The target was a cupin domain protein from pithoviruses.

Target sequence: MDTTDLVLDLNQSALRNEAYRHAIITTSKTQLVLMTLKLAEDIGKEIHQEDQFIYIVQGKGTAKLWLKTKNGKEIENTYNIYPGISITIPSGTWHNIINSGDIKMKLYTIYSPPEHDEDTYQETKPG

Starting nanobody (VHH), numbered sequentially along the chain: QVQLQESGGGVVGPGGSLRLACAFSGRTSSILIMAWFRQTPGEERDFVAAIALASGSTSYGDFVEGRFTITRDNAKNTVNLQMNFLKPEDTADYYCAALAYDPRGSVRHYWGQGTQVTVSS

Predicted complex (target, then binder):
């Protein structure tokens, strides 16, 4: 890990990012990833054991979280997201992020512990 | 809810042009974005182009490089994809998609059946 990247302007990094996914800092317990979604793109409904934090820097869209009720049934919850909104996704929670706005969505996300390879760069959404 | 029907696919030589059309019907007032995706065998769908219906804003996949244009015909409830300077790499099934609210208010993708574009010498 290059220590010169430990302090950075994260909002500007997210705004400049054009890749679908770009892991920019990976430590033993934290991974910082930039993402850009084109119109109508989504990350895709997924679940993982890493805790995840997402922050919306640009664009408007929809976040979906499938949360358990008192009786253990998972129910889809839908949230409008826009610049300044954060989403905290606990381990084992199904979720999706969708660009339902009219410009590219720019966001960053933090995984704990790391989810992707430290050199991850995906110019377009992998299939 | 939302029904989509593509047309206009076919076979052309390299450098040729095709115009795809997607007719949308059903709960059309629920549609936020119309889009085109493409898929080759064994691959996932790739983003081609999108148009936000309210604003008219457009977005294109990087590989398009200015060769394709998405437009909407308000009178006919269609969106069109004009494809120029076609390359063999553009050979794929092209799918129309709508990003729209379902009756419960959740945003969903709706897909057409696809239309084949083949670019061969």

All structures and all gains or losses in binding described here were computed, and none was checked by experiment.

## Mutant 1: S55R/R108W

In the starting binder, Ser55 in CDR2 hydrogen-bonded to the target's Asp102. Arg108 in CDR3 formed a salt bridge with the target's Glu76 but also lay near its positively charged Lys64. The double substitution was predicted to be strongly deleterious. No reliable model of the complex emerged, so neither change could be singled out, and the starting design remained the current lead.

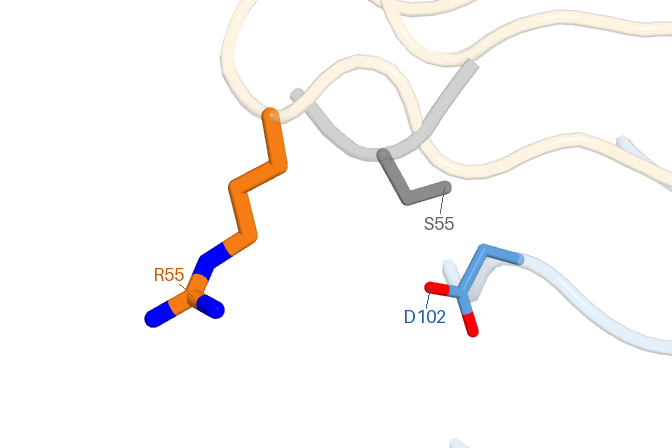
S55R beside Asp102, with the old side chain in gray, the new one in orange and target residues in blue. Throughout, dashed lines are the polar contacts of just the one model drawn; the discussion ignores those that don't recur across predictions.

## Mutant 2: S55N/S106H

This mutant replaced two binder serines: Ser55, the partner of the target's Asp102, and Ser106 in CDR3, which hydrogen-bonded to the target's Lys64 and Glu76. It scored far below the current lead, and its placement on the target was uncertain. A histidine ring may have been too large for the space at position 106, though its effect could not be separated from that of Asn55.

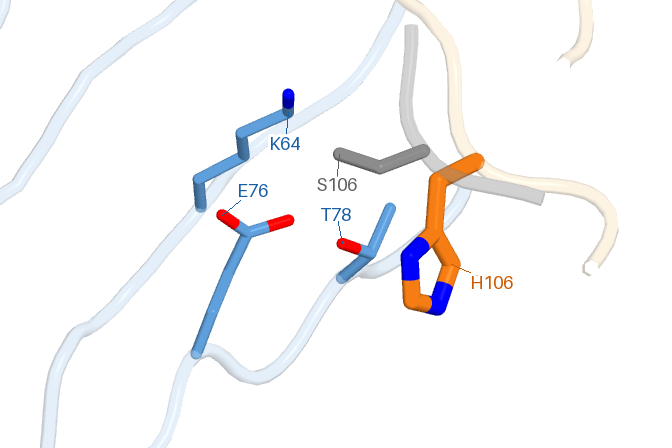
S106H with the target's Lys64, Glu76 and Thr78.

## Mutant 3: S106G

S106G removed the hydroxyl that bonded to the target's Lys64 and Glu76. Predicted affinity was lower, and the substitution was dropped. Gly106 only grazed the target's Thr62 and Thr78. The binder's Val107 gained contact with the target's Ile98 and Ser100, but Arg108 no longer engaged Glu76 or Lys64, and Ser55 lost its packing against Asp102. The serine probably helped hold CDR3 in place, which a flexible glycine with no hydroxyl would do less well.

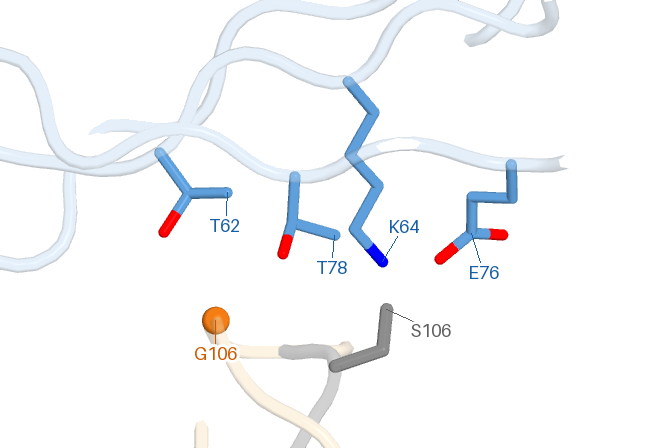
S106G with the target's Thr62, Lys64, Glu76 and Thr78.

## Mutant 4: S57T/R108E

The binder's Ser57 in CDR2 rested against the target's Asp102, while Arg108 was attracted to Glu76 and repelled by nearby Lys64. The mutant outperformed the starting design in silico and became the current lead, with both substitutions carried forward. Thr57 kept the Asp102 contact. Glu108 exchanged partners, forming a salt bridge with Lys64 while facing a like charge in Glu76. The lysine may have been the better partner, or threonine's extra methyl group may have improved the fit, but neither substitution was tested alone.

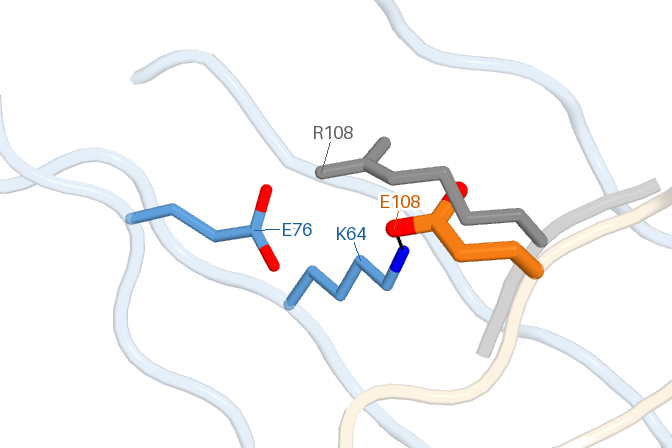
R108E with the target's Lys64 and Glu76.

## Mutant 5: L32W

Leu32 in the binder's CDR1, which only brushed the target's Ser100, was changed to tryptophan. The mutant scored far below the current lead and could not be placed on the target with confidence. So light an original contact did not explain the loss, although the large indole ring might have crowded the interface or disturbed CDR1.

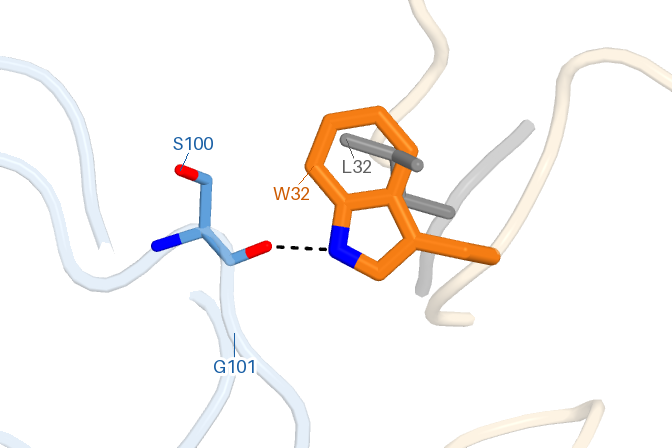
L32W near the target's Ser100 and Gly101.

## Mutant 6: V107S

The binder's Val107 in CDR3 leaned on the target's Thr62, and its backbone hydrogen-bonded to Lys64. With serine in its place, predicted affinity was much lower and the binding mode was unclear. Serine can in principle make the same backbone bond, so valine's branched, nonpolar side chain probably mattered, either for packing or for keeping the backbone extended.

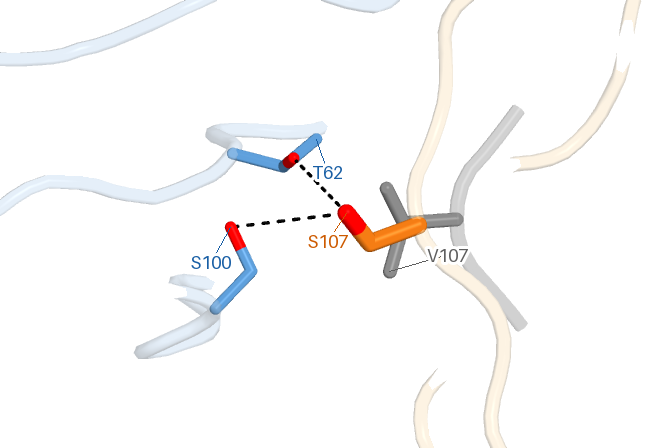
V107S with the target's Thr62 and Ser100.

## Mutant 7: V107Y

V107Y put an aromatic ring in place of the same valine, next to the target's Thr62 and Lys64. The substitution was predicted to be strongly deleterious, and no dependable bound structure was obtained. Taken with V107S, this suggested a closely fitted site, with serine too small or polar and tyrosine too bulky. Val107 was retained.

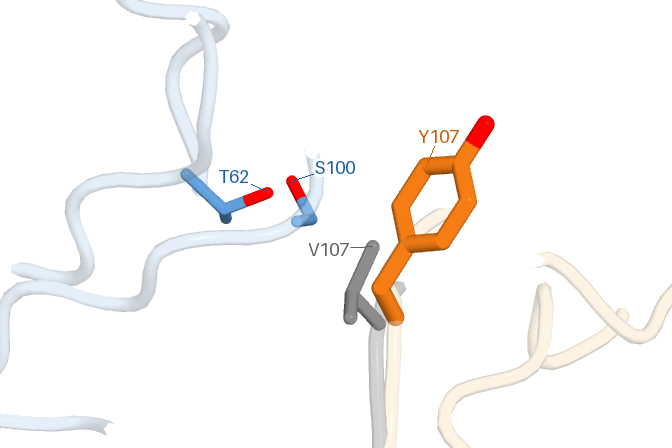
V107Y laid onto the earlier design's pose, with the target's Thr62 and Ser100.

## Mutant 8: S59D

Ser59 in the binder's CDR2, whose only target contact was Leu39, became aspartate. This was predicted to be beneficial, and the mutant took over as the current lead. Asp59 formed a salt bridge with the target's Lys104, hydrogen-bonded to the backbone of Leu39 and nestled against Lys38, Leu39 and Lys104. The binder's framework residue Asp62 also gained a salt bridge with Lys38. A short acidic side chain appeared well matched to this patch, where two lysines offered positive charge and the backbone offered a hydrogen bond.

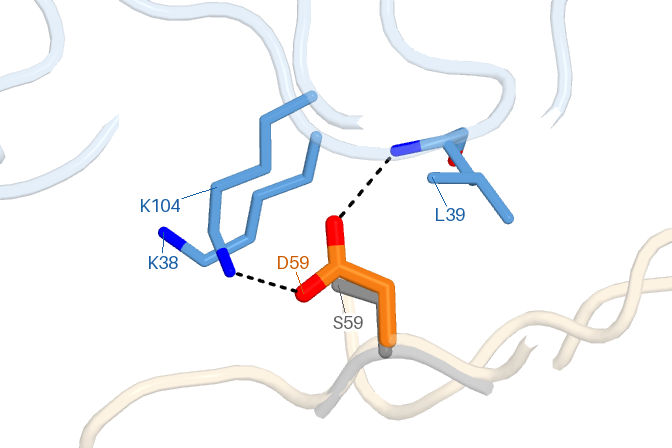
S59D with the target's Lys38, Leu39 and Lys104.

## Mutant 9: L99P

The binder's Leu99 in CDR3 lay against the target's Ala40, Ile98 and Ser100. Its proline variant underperformed the current lead by a wide margin in silico and had no well-defined position on the target. Proline probably gave up much of leucine's hydrophobic reach, and its rigid ring and missing backbone NH may also have distorted the base of the loop.

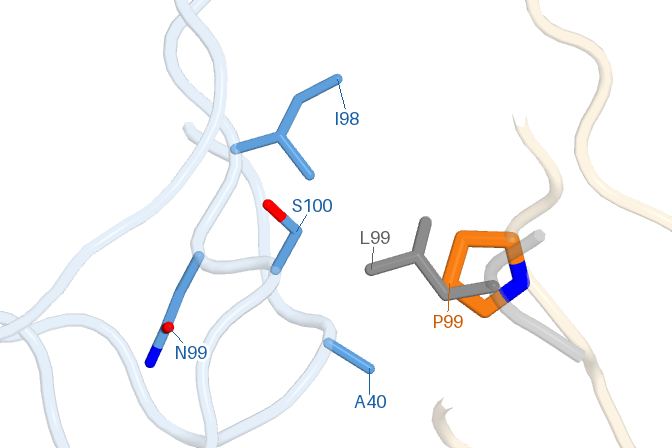
L99P laid onto the earlier design's pose, with the target's Ala40, Ile98, Asn99 and Ser100.

## Mutant 10: H109Y

His109 in the binder's CDR3 hydrogen-bonded to the backbone of the target's Ala40 and touched Asp42. With tyrosine there, predicted affinity was higher, and this mutant became the current lead. Tyr109 preserved both interactions and also reached the target's Ile98, although the binder's Ile33 lost contact with Leu39. The larger ring probably added hydrophobic packing while its hydroxyl maintained the hydrogen bond.

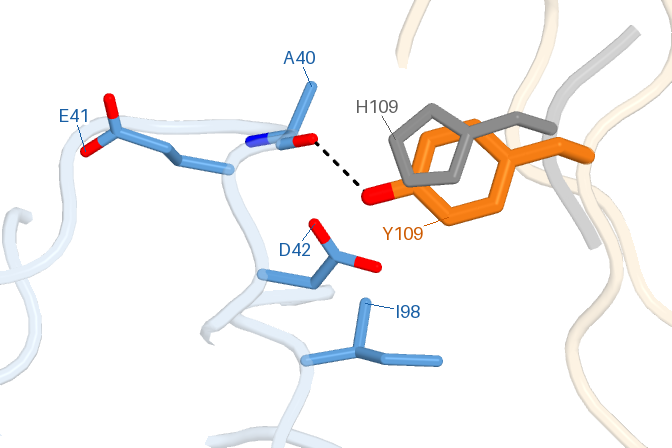
H109Y with the target's Ala40, Glu41, Asp42 and Ile98.

## Mutant 11: A52N

A52N introduced an amide in the binder's CDR2, where Ala52 sat against the target's Asp102. The substitution was predicted to be neutral and was not kept. Asn52 still touched Asp102 and hydrogen-bonded to the backbone of the target's Gly101. The binder's Thr57 gained a bond to the Asp102 backbone, but Ser55 lost its bond to that residue. These gains and losses seemed to cancel.

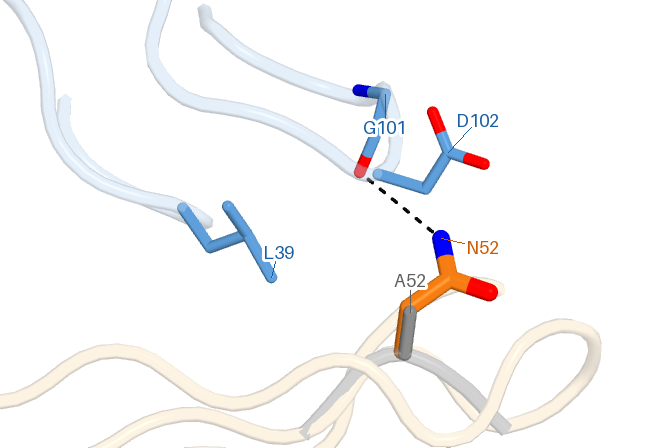
A52N with the target's Leu39, Gly101 and Asp102.

## Mutant 12: D59S/Y109R

The binder's Asp59, which engaged the target's Lys38, Leu39 and Lys104, was returned to serine. Tyr109, which contacted the target's Ala40, Asp42 and Ile98, became arginine. The pair scored far below the current lead. Ser59 touched only Leu39, without the salt bridge or backbone bond. Arg109 kept the bond to the Ala40 backbone and formed a salt bridge with Asp42, but lost Ile98. Undoing S59D probably explained part of the drop, leaving arginine's own effect uncertain.

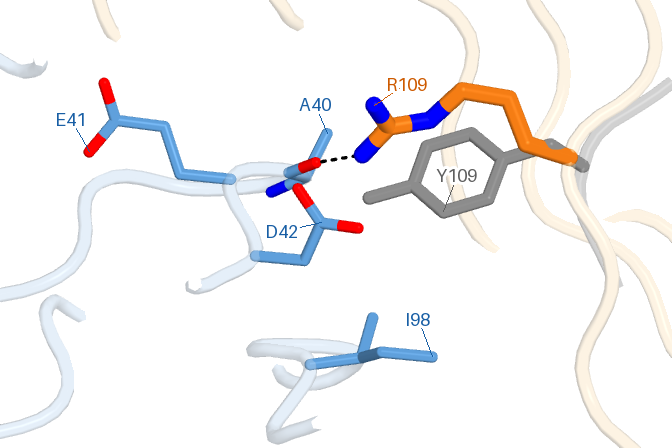
Y109R with the target's Ala40, Glu41, Asp42 and Ile98.

## Mutant 13: S55R

This time S55R was made alone, replacing the binder serine that hydrogen-bonded to the target's Asp102. Predicted affinity was about the same, so the current lead stood. Arg55 formed a salt bridge with Asp102, and the binder's Thr57 gained a hydrogen bond to that residue's backbone. The charge pair may have repaid little more than the cost of ordering and desolvating a long side chain. This tolerance pointed toward R108W as the problem in mutant 1, although the backgrounds differed.

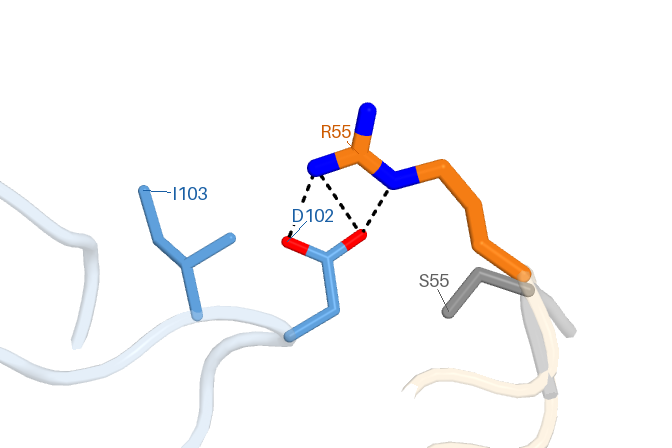
S55R with the target's Asp102 and Ile103.

## Mutant 14: A52N/A54S

Two alanines in the binder's CDR2 were replaced: Ala52, which touched the target's Asp102, and Ala54, which had no consistent target contact. The mutant scored level with the current lead and was set aside. Asn52 again touched Asp102 and bonded to the Gly101 backbone, while Ser54 found no lasting partner. The binder's Ser55, Leu99 and Val107 lost their links to the target's Asp102, Ala40 and Ser100, respectively. Since A52N alone had been neutral, A54S apparently mattered little.

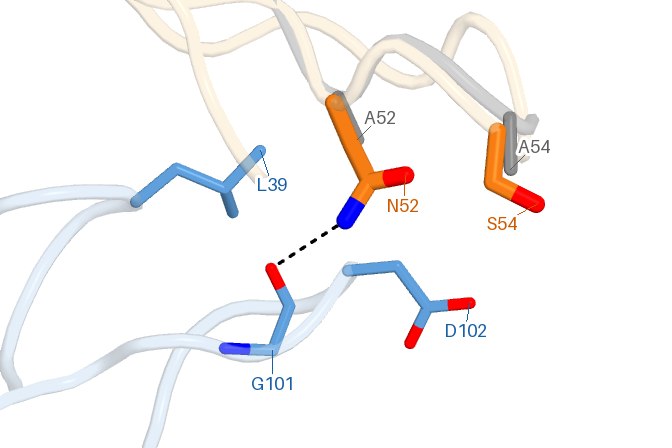
A52N/A54S with the target's Leu39, Gly101 and Asp102.

## Mutant 15: A50P

Proline replaced the binder's Ala50, a CDR2 residue lying against the target's Leu39. The mutant underperformed the current lead in silico. Pro50 still touched Leu39, and the binder's Ile33 regained contact with it, but Asp59 lost both its packing and its backbone hydrogen bond there. Proline may have altered the CDR2 strand enough to move Asp59 away from Leu39.

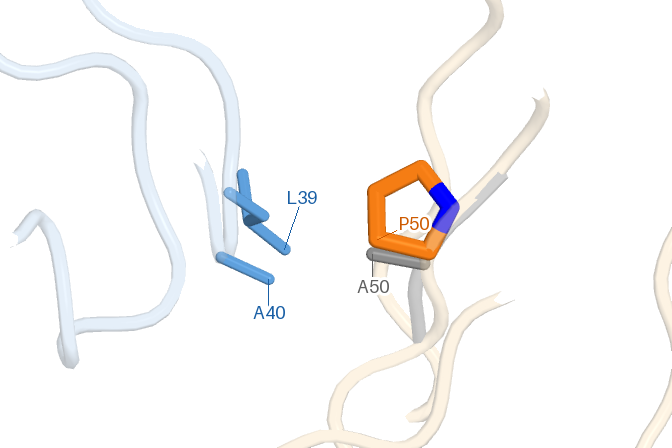
A50P with the target's Leu39 and Ala40.

## Mutant 16: Y109D

Y109D exchanged the binder's tyrosine, which bonded to the target's Ala40 backbone and lay against Asp42 and Ile98, for a short acid. Predicted affinity was far lower. Asp109 held no stable contact with the target, and the binder's Asp59 lost its salt bridge with the target's Lys104. Aspartate was probably too short to reach Ala40 and Ile98, and may have been repelled by Asp42.

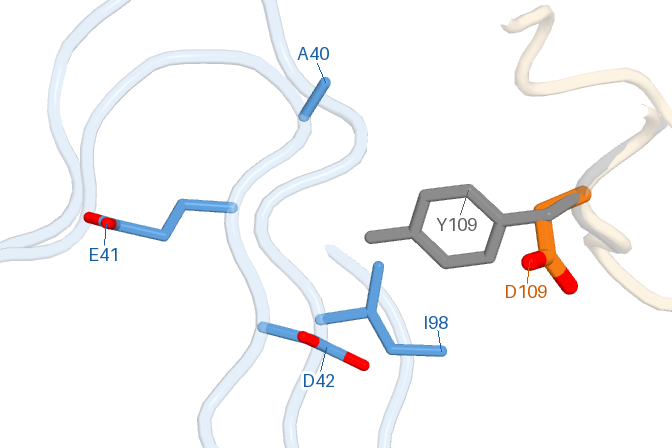
Y109D with the target's Ala40, Glu41, Asp42 and Ile98.

## Mutant 17: I33T/R104Y

The binder's Ile33 in CDR1 touched the target's Ala40 and Ser100, and its Arg104 in CDR3 formed a salt bridge with the target's Glu76. Replacing both was predicted to be neutral, and neither substitution was adopted. Thr33 kept only the Ala40 contact, and Tyr104 had no persistent target partner. The lost interactions may have contributed little, though opposing effects of the two substitutions could not be excluded.

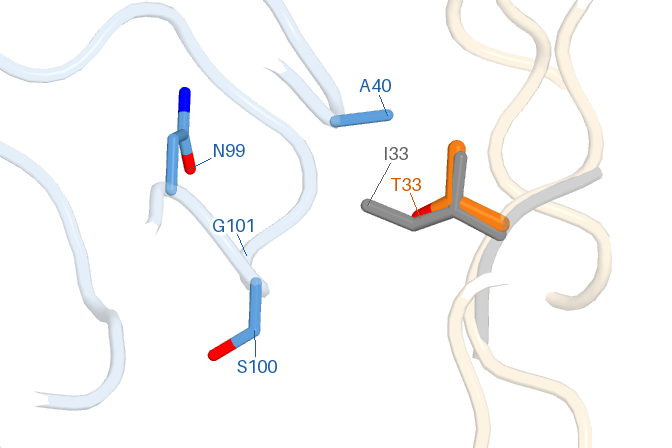
I33T with the target's Ala40, Asn99, Ser100 and Gly101.

## Final design

The best design was mutant 10, which carried S57T/S59D/R108E/H109Y. It scored far above the starting nanobody, and its interface was modelled with confidence.

Final sequence: QVQLQESGGGVVGPGGSLRLACAFSGRTSSILIMAWFRQTPGEERDFVAAIALASGTTDYGDFVEGRFTITRDNAKNTVNLQMNFLKPEDTADYYCAALAYDPRGSVEYYWGQGTQVTVSS

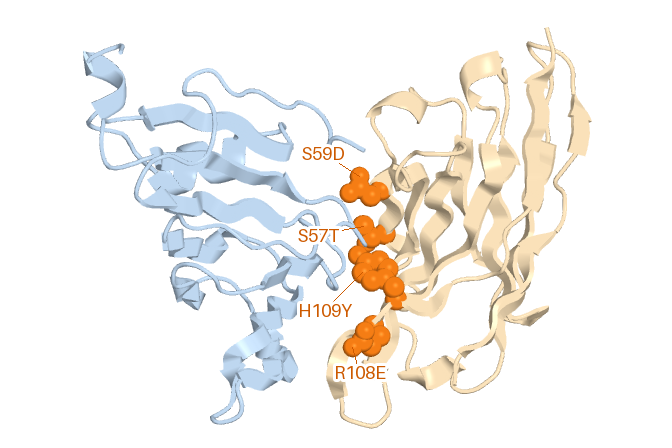
The final complex, with the target in pale blue, the binder in pale orange and side chains that differ from the start as orange spheres.

## What the predictions favored

The predictions favored acidic binder residues facing the target's lysines. The clearest case was Asp59, which paired with Lys104 and bonded to the Leu39 backbone, supported by the binder's Asp62 at Lys38. Glu108 opposite Lys64 fitted the same pattern, although its benefit was seen only together with Thr57.

In CDR3, the preferred side chain at position 109 was tyrosine, an uncharged ring able to bond to the target's Ala40 backbone while reaching Ile98. The predictions also favored keeping hydrophobic Leu99 against the target's Ala40 and Ile98, compact Val107 against Thr62, and the small hydroxyl of Ser106, which bonded to Thr78 in the final model.

Binder positions 52, 54 and 55, in the loop facing the target's Asp102, tolerated some polar substitutions without predicted gain. The changes to avoid were proline at 50 or 99, tryptophan at 32, glycine at 106, serine or tyrosine at 107, and aspartate at 109.